The target is tRNA (guanine-N(7)-)-methyltransferase from Bacillota, an enzyme that methylates a guanine in tRNA. Its site consists mostly of loops and helices, where lysines and arginines lie among exposed aromatic side chains.

Target sequence: MRLRNNPKAYDIMEENADFVILDPESHKGKYHQLFKENKPVFVEIGMGKGDFIYQNALKHPENNYIGIEKFPSVLAAAINKINKQEKLDNLKLMHYDALELLNVFEKGEIDHLFLNFSDPWPKKRHAKRRLTSPDFLNVYRQLLKKDGLIEFKTDNRGLFEYSLQSVTENHYHLDYVSLDLHNSPEAEDNIMTEYERKFSVNGPIYKMILSDTMEKNNG

The starting design, a 64-residue minibinder with five strands: MDEYYYYYGTYTFGGQTYEVYIYIEYDEDDDEYIYIIIIYNLDDDSIYAYYIDDDGDVYVYEYR

The predicted pose of the binder on its target:
């Protein structure tokens, strides 16, 4: 059930159906058909204002990108921002709850995930809301193809420490870890979010890259 | 998909224009309401999220 006190955000989505997926569940198993070419599908969960996913789609035309945002007002802001820029055939957006993405994608339908600067939820009782908590990790494992990777960036030390423990306890391998991404060799290839550009001067950015050990060990 | 969402208003303050949205989430497992106030600054595109839990504690994050 929705309280629809402001239809403006949903009107903006409907007006931009050329790149906003209005019925995510209807494309289950068929997401490659939404794009001009059948390319690897990269997904950002919690896309925010869309700068990261847009820059990725622009820089990497060899991949297809889907940005997912839970809050309609935030997605509408991202749509308005993208409308001021060149339209990209390899970029789609959707409004959806990440815990329910098994209703949207078939098992193994996506190739890669990005989790950028997600809400840290500092209280222990709210740990299940963190995007690296066990329920989310179980959803990602099912969405990703066998060799799929998860990239996770944050400026929050507590969230990063929690995430290191959570992902390893839930059978993910740490393929890469940096406690200071912007001062590492990998900084050259890093695509920054808008938030990251504004606030990286305040402290280090932490990053990890993950793979599922169950899929990696036995196809 | 169950969500509670409404546009609270648009306000001008300090020469800038803000859109304010309120989301209410109910967590059945914990029997807890979470209030999420999204404040979008139309002039600089900043978005702040204010989370208010049942204890009345507020935490603030700039949304990316």
């Amino acid at each position: 059930m929705r309280l629809r006190n402001n239809p403006k955000a949903y009107d903006i989505m409907e007006e931009n159906a050329d790149f906003v997926i209005l019925d995510p569940e209807s494309h289950k198993g068929k997401y490659h058909q939404l794009f001009k070419e059948n390319k690897p599908v990269f997904v950002e969960i919690g896309m925010g204002k869309g700068d990261f996913i847009y820059q990725n789609a622009l820089k990497h035309p060899e991949n297809n990108y889907i940005g997912i945002e839970k809050f309609p007002s935030v997605l509408a802001a991202a749509i308005n921002k993208i409308n001021k820029q060149e339209k990209l055939d390899n970029l789609k957006l959707m409004h959806y709850d990440a815990l329910e993405l098994l209703n949207v994608f078939e098992k193994g339908e996506i190739d890669h995930l990005f989790l950028n600067f997600s809400d840290p939820w500092p209280k222990k009782r709210h740990a299940k809301r963190r995007l690296t908590s066990p329920d989310f990790l179980n959803v990602y494992r099912q969405l990703l193809k066998k060799d799929g990777l998860i990239e996770f960036k944050t400026d929050n030390r507590g969230l990063f420490e929690y995430s290191l423990q959570s992902v390893t306890e839930n059978h993910y391998h740490l393929d890469y870890v940096s406690l200071d991404l912007h001062n590492s060799p990998e900084a050259e290839d890093n695509i920054m979010t808008e938030y990251e550009r504004k606030f990286s001067v305040n402290g280090p950015i932490y990053k990890m890259i993950l793979s599922d050990t169950m899929e990696k060990n036995n196809g | 998909m169950d969500e509670y969402y409404y546009y609270y208003g648009t306000y001008t303050f300090g020469g800038q224009t803000y859109e304010v949205y309120i989301y209410i989430e109910y967590d059945e497992d914990d029997d807890e309401y979470i209030y999420i106030i999204i404040i979008y600054n139309l002039d600089d595109d900043s978005i702040y999220a204010y989370y208010i839990d049942d204890d009345g504690d507020v935490y603030v994050y700039e949304y990316r």

All structures and binding effects here are computed estimates that only experiments could confirm. Each trial mutates the incumbent, the best design so far. Mutated residues belong to the binder, and their partners to the target.

Binder M1 touches target D97, Y59 rests on P122, and E62 meets Y195 and F199 while pairing with K198. How would M1E, Y59R and E62D change engagement? It is predicted to stay about level, so the start remains the incumbent. E1 has no steady partner and the shorter D62 hardly reaches, but R59 forms a salt bridge with D119, perhaps offsetting those losses.

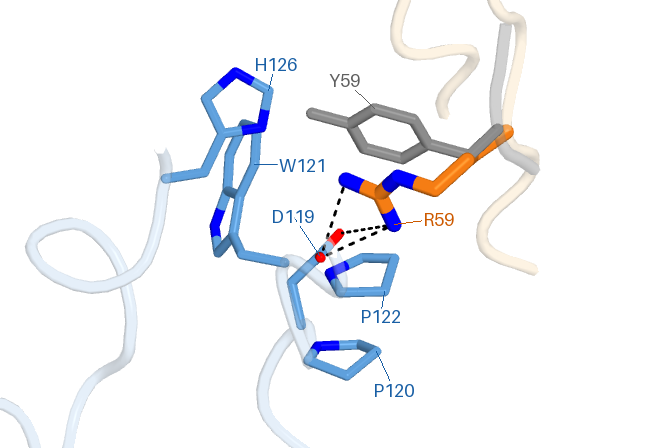
Y59R near target D119, W121 and P122, with the old side chain gray, the new one orange and target residues blue. These views use one predicted model apiece and draw its polar contacts as dashes; the text counts only contacts that most of the models share.

Binder Y7 touches target N6, E32 bonds with R125 and H126, and Y59 rests on P122. What consequence do Y7Q, E32N and Y59M have? Little, in predicted binding, and the incumbent stays. The pose shifts, Q7 and N32 largely let go, and M59 covers W121 as well as P122.

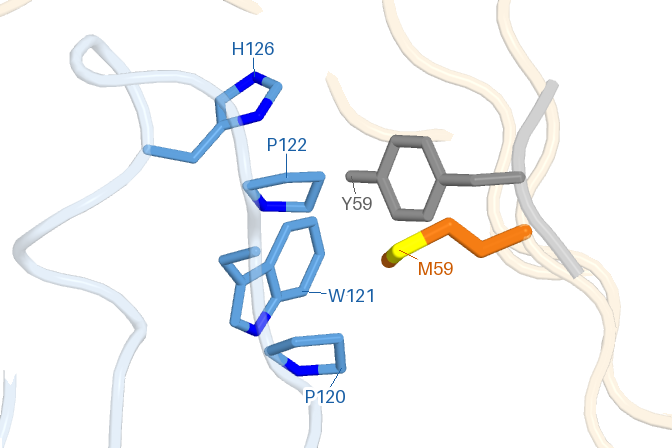
Y59M beside target W121 and P122.

Binder T12 and I22 have no steady partners, and D54 grazes target R125. Would you expect T12E, I22V and D54S to push affinity up or down? Neither, the prediction suggests, and they are dropped. The replacements are equally peripheral, which probably explains it.

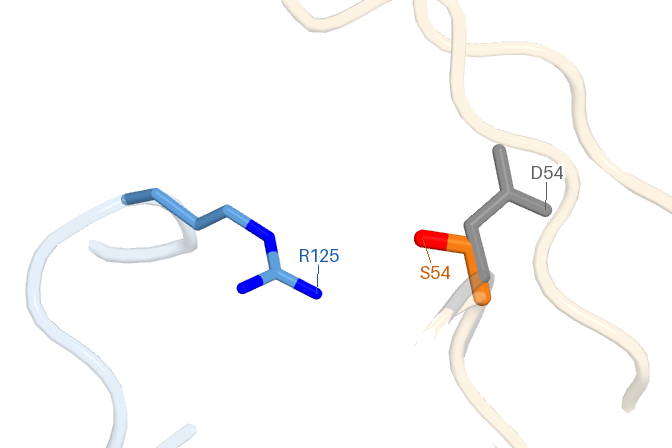
D54S beside target R125.

On the binder's first strand, E3 pairs with target R2, Y5 touches N6 and P72, and Y6 touches target L3. Could you say whether E3L, Y5F and Y6I, with I22V away from the interface, are favourable? Yes, binding is predicted to improve, and this becomes the incumbent. Binder L3 now lies against K70 and F71, F5 meets N5 and N6, and I6 and V22 have no steady partners. Leucine against an aromatic ring plausibly buries hydrophobic surface, though no mutation is isolated.

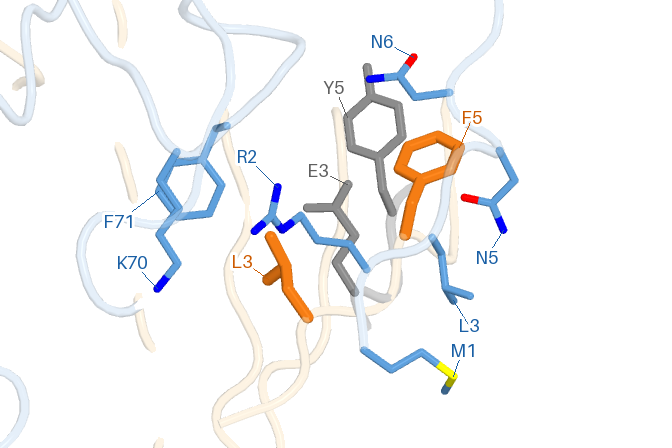
Y5F and E3L among target R2, N5, N6, K70 and F71.

Binder D29, in a loop, now only brushes target K128, as S46 does K49. Briefly: D29E with S46T, and binding? No clear predicted effect, so neither is kept. The longer E29 makes a salt bridge with K128, while T46 stays marginal. Binder D27 and D30 lie nearby, so another acid may add little.

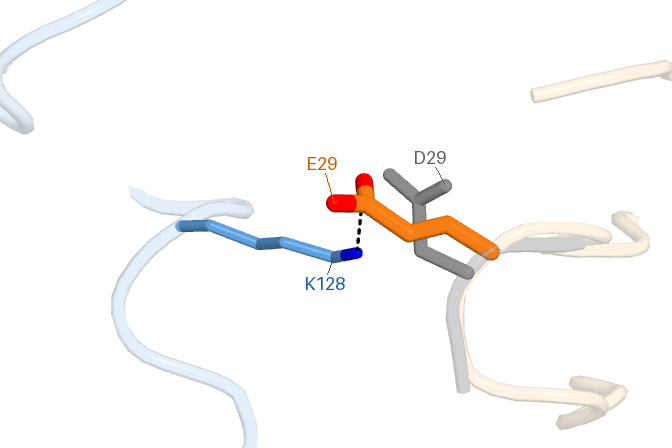
D29E beside target K128.

Binder D2 hydrogen-bonds to the backbone of target M1, D30 pairs with K128, and R64 lies against F117 and Y195. How would you characterise the impact of D2P, D30N and R64S? The modelled bound state is about as stable, and the incumbent holds. P2 disengages, but N30 and S64 find the backbones of R125 and Y195 respectively, possibly an even exchange of polar contacts.

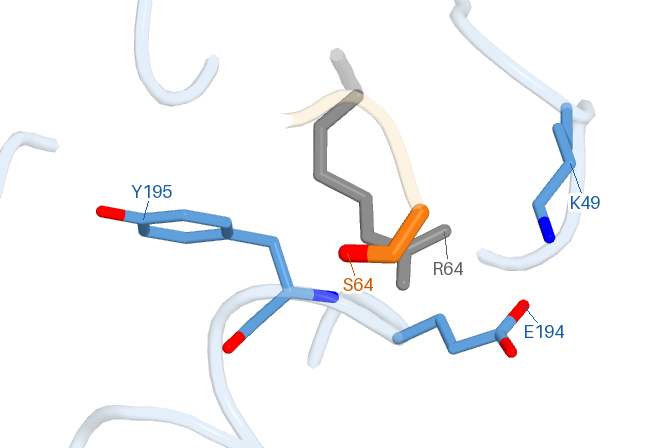
R64S near target K49, E194 and Y195, with the old binder laid onto the new pose.

Binder D2 holds target M1, and Y40, on the third strand, covers A77. How would D2Y and Y40E alter engagement? Hardly at all in the prediction, and both are set aside. Y2 has no steady contact and E40 only skims S73, V74 and A77, suggesting that the old contacts are dispensable.

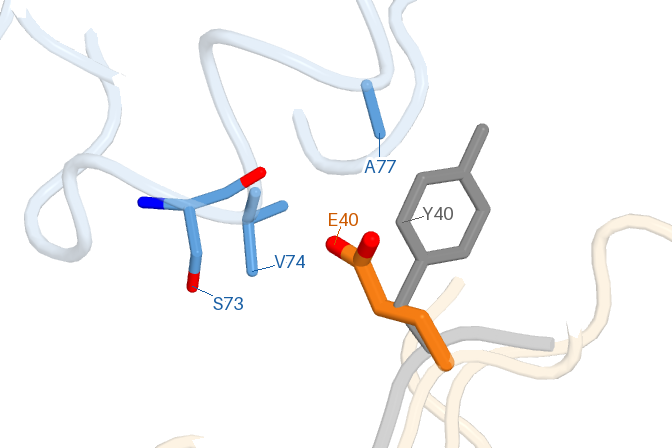
Y40E near target S73, V74 and A77.

Binder Y21 touches target N6 and S73, and the terminal R64 touches F117 and Y195. What follows from Y21S and R64H? Predicted binding becomes stronger, giving a new incumbent. S21 mostly withdraws, while H64 keeps both aromatic partners and adds a backbone hydrogen bond with K49. The compact ring may fit this recess better than arginine does, although the two mutations are not tested apart.

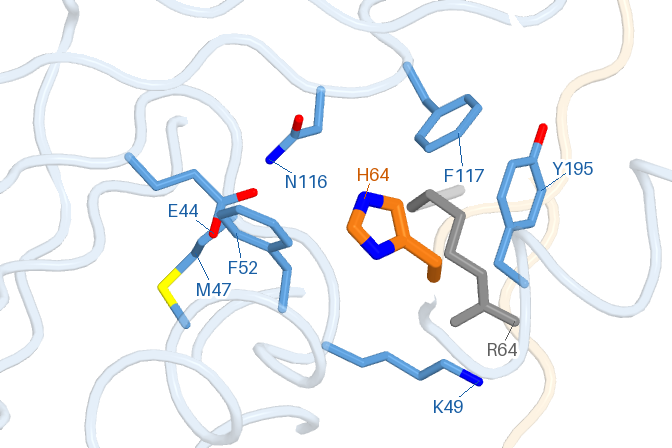
R64H among target K49, N116, F117 and Y195.

Binder D55 pairs with target K123 and R125, and Y61 lies on D119 and P120. Do D55N and Y61Q move affinity up or down? Neither way, by the computation, so the incumbent stands. Neutral N55 gives up both salt bridges, while Q61 hydrogen-bonds to Y195, which may compensate.

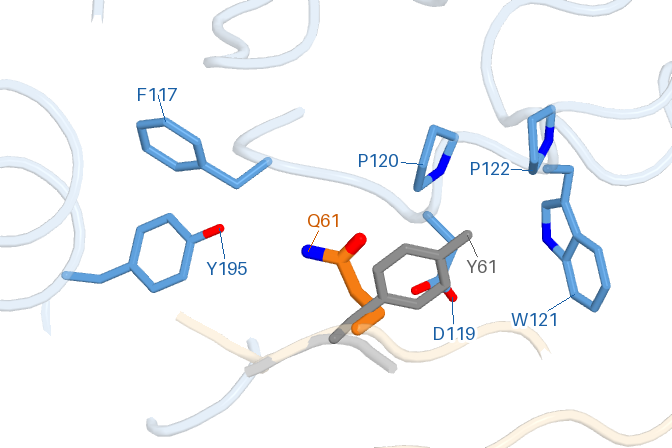
Y61Q near target D119, P120 and Y195.

Binder Y48 grazes target K198, while Y63 touches F71 and V74 and hydrogen-bonds to D119. Are Y48F and Y63N favourable? They are predicted to be neutral and are not retained. F48 has no steady partner and N63 makes only glancing contacts. A new salt bridge between binder D45 and target K81 may help cover the loss.

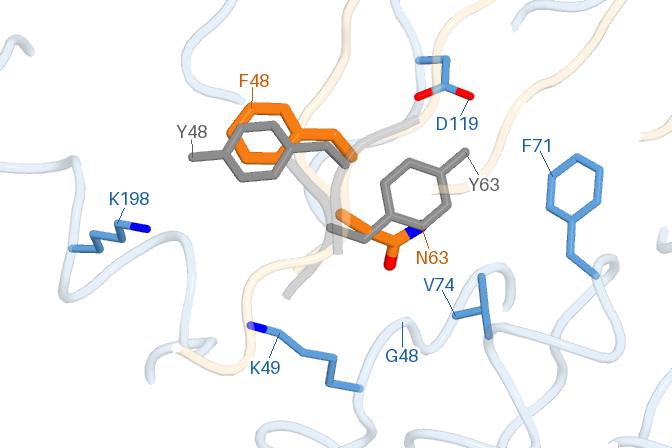
Y63N and Y48F near target F71, V74, D119 and K198.

Binder Y8 touches target K8, S21 brushes N6 and S73, and Y51 lies on W121 and hydrogen-bonds to D119. What do Y8E, S21Y and Y51S do to binding? Improve it, the prediction says, and all three enter the incumbent. E8 stays against K8, the restored Y21 covers S73, and S51 still touches W121. An acid may suit the lysine, though no salt bridge appears. The return of tyrosine also hints that H64 mattered more than S21 in the earlier gain.

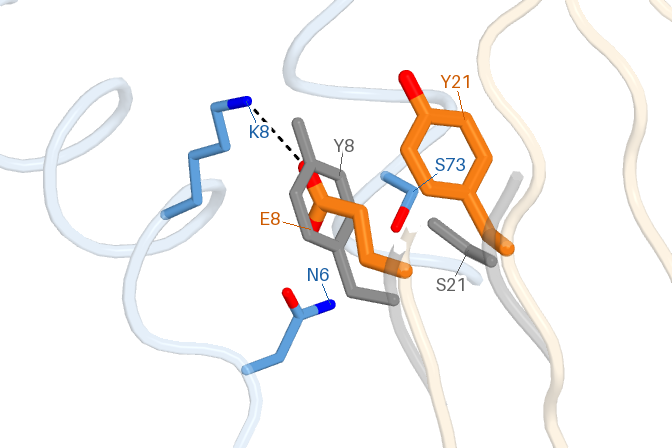
Y8E and S21Y near target N6, K8 and S73.

Binder E8 rests on target K8, and D53, on the fourth strand, pairs with K123 and R125 beside H126. How do E8I and D53E affect the bound state? It is predicted to be greatly destabilised, and the incumbent stays. I8 loses K8, whereas E53 keeps both salt bridges and adds a hydrogen bond to H126. Suspicion falls on I8, since tyrosine and glutamate both maintain the lysine contact.

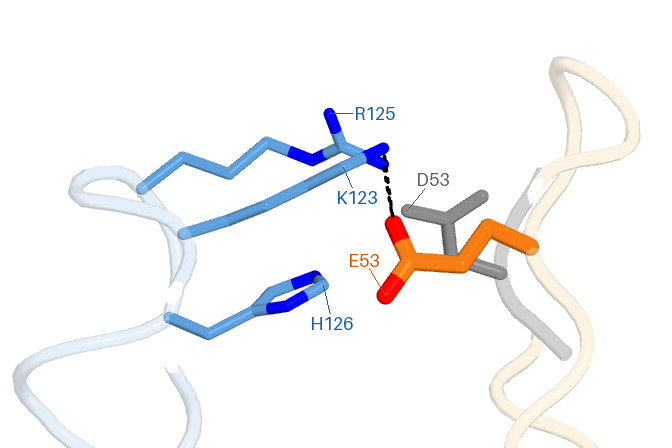
D53E beside target K123, R125 and H126.

Binder Y35 has no steady partner, D53 holds those same basic residues, and Y63 touches target V74. How would Y35I, D53E and Y63I change engagement? Computed engagement is essentially unchanged, and none is adopted. I35 remains uninvolved, E53 keeps the salt bridges, and I63 still meets V74. Tolerance of E53 here strengthens the case against E8I without proving it.

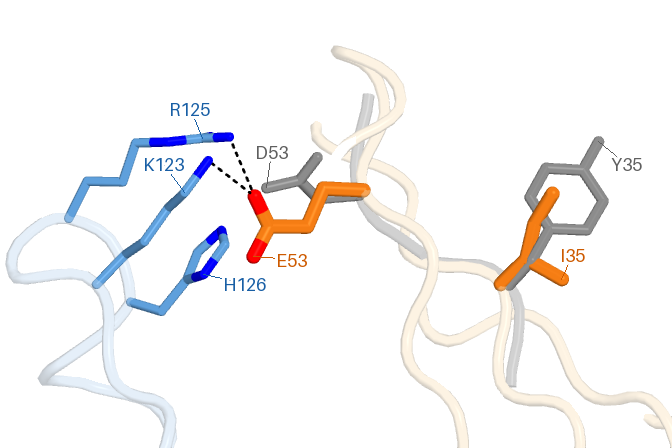
D53E and Y35I, with target K123, R125 and H126.

Binder F5 touches target N5 and N6, and Y21 touches S73. Nearby on the second strand, Y23 lies across F71, P72 and S73, hydrogen-bonding to that serine's side chain and backbone. What consequence do F5M, Y21T and Y23Q have? Predicted binding becomes far weaker, and they are discarded. M5 moves to P7, T21 scarcely reaches S73, and Q23 retains only F71. Since a small residue at position 21 is tolerated in an earlier incumbent, losing Y23's ring and hydrogen bonds is a likelier cause, though F5M may contribute.

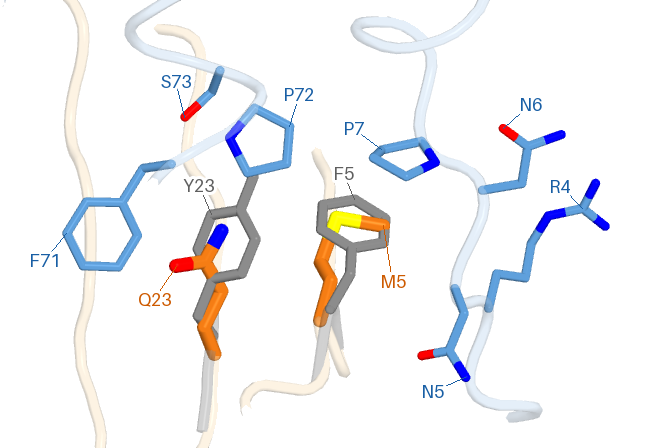
Y23Q and F5M among target N5, N6, P7, F71, P72 and S73.

Binder A49 makes no steady contact, and Y63 touches target V74. Which way do you think A49E and Y63I push affinity? Neither, it seems from the prediction, and the incumbent remains. I63 meets G48 and V74. E49 reaches F71 but also approaches the like-charged D119, so packing and repulsion may cancel.

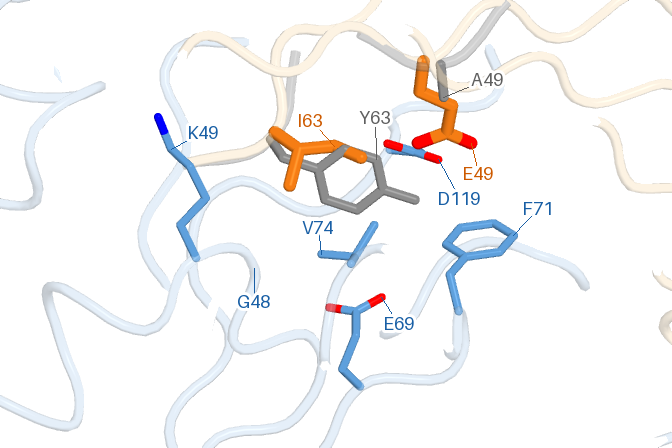
Y63I and A49E near target G48, F71, V74 and D119.

Binder D2 grazes target M1, Y23 spans F71 to S73, D53 pairs with K123 and R125, and Y63 meets V74. Are D2N, Y23E, D53G and Y63M favourable? No, they are predicted to be strongly unfavourable, and none is kept. N2 stays marginal and M63 touches F71 and V74, but E23 retains only F71 and G53 forfeits both salt bridges. Losing Y23 again accompanies a large fall, perhaps compounded by a flexible glycine within a strand.

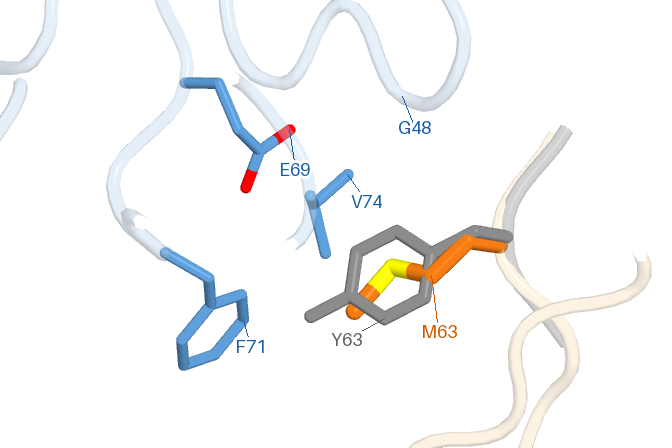
Y63M near target G48, E69, F71 and V74.

Binder D29 brushes target K128, I34 lies against W121 and R129, and Y61 touches S118 and D119 while hydrogen-bonding to the backbone of F117. Briefly: D29P, I34V and Y61I, and binding? They impair it severely in the prediction, so the incumbent holds. P29 and V34 keep the same partners, while I61 retains only D119. Tyrosine and the tolerated glutamine can both form side-chain hydrogen bonds, which isoleucine cannot. That may explain the fall, although proline could also strain its loop.

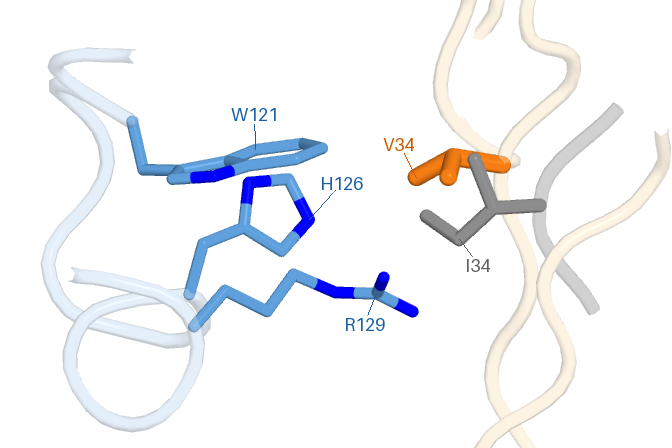
I34V near target W121, H126 and R129.

The best design therefore carries E3L, Y5F, Y6I, Y8E, I22V, Y51S and R64H, and is predicted to bind far better than the start, with a confidently modelled interface.

Its sequence: MDLYFIYEGTYTFGGQTYEVYVYIEYDEDDDEYIYIIIIYNLDDDSIYAYSIDDDGDVYVYEYH

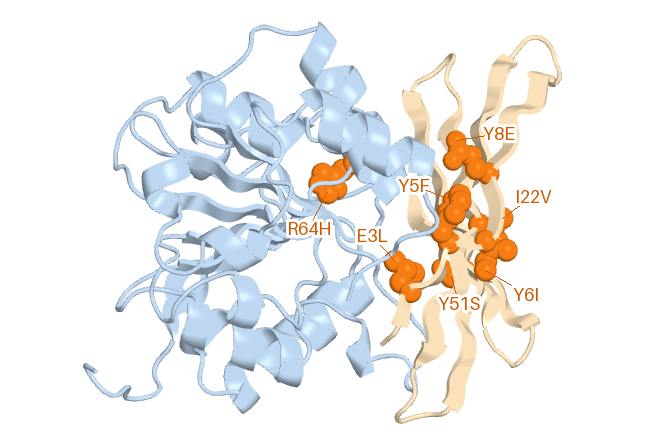
The final complex, with the target pale blue, the binder pale orange and side chains that differ from the start as orange spheres.

What, then, does this target want? The predictions favour hydrophobic side chains at binder positions 3, 36 and 38 around target F71, with binder Y23 both packing there and hydrogen-bonding to S73. They favour binder I34 against target W121, and acids at 25, 27, 30, 32, 53, 55 and 57 facing target K70, K123, R125, K128 and R129. Less certainly, because mutations come in groups, they favour a residue at 8 that reaches target K8, a hydrogen-bonding side chain at 61, and histidine at 64 against target F117 and Y195.

Binder positions 2, 40, 59 and 63 appear tolerant, and an extra salt bridge does not reliably raise predicted affinity. The predictions caution against replacing Y23 with glutamine or glutamate, putting isoleucine at 8 or 61, and reducing D53 to glycine.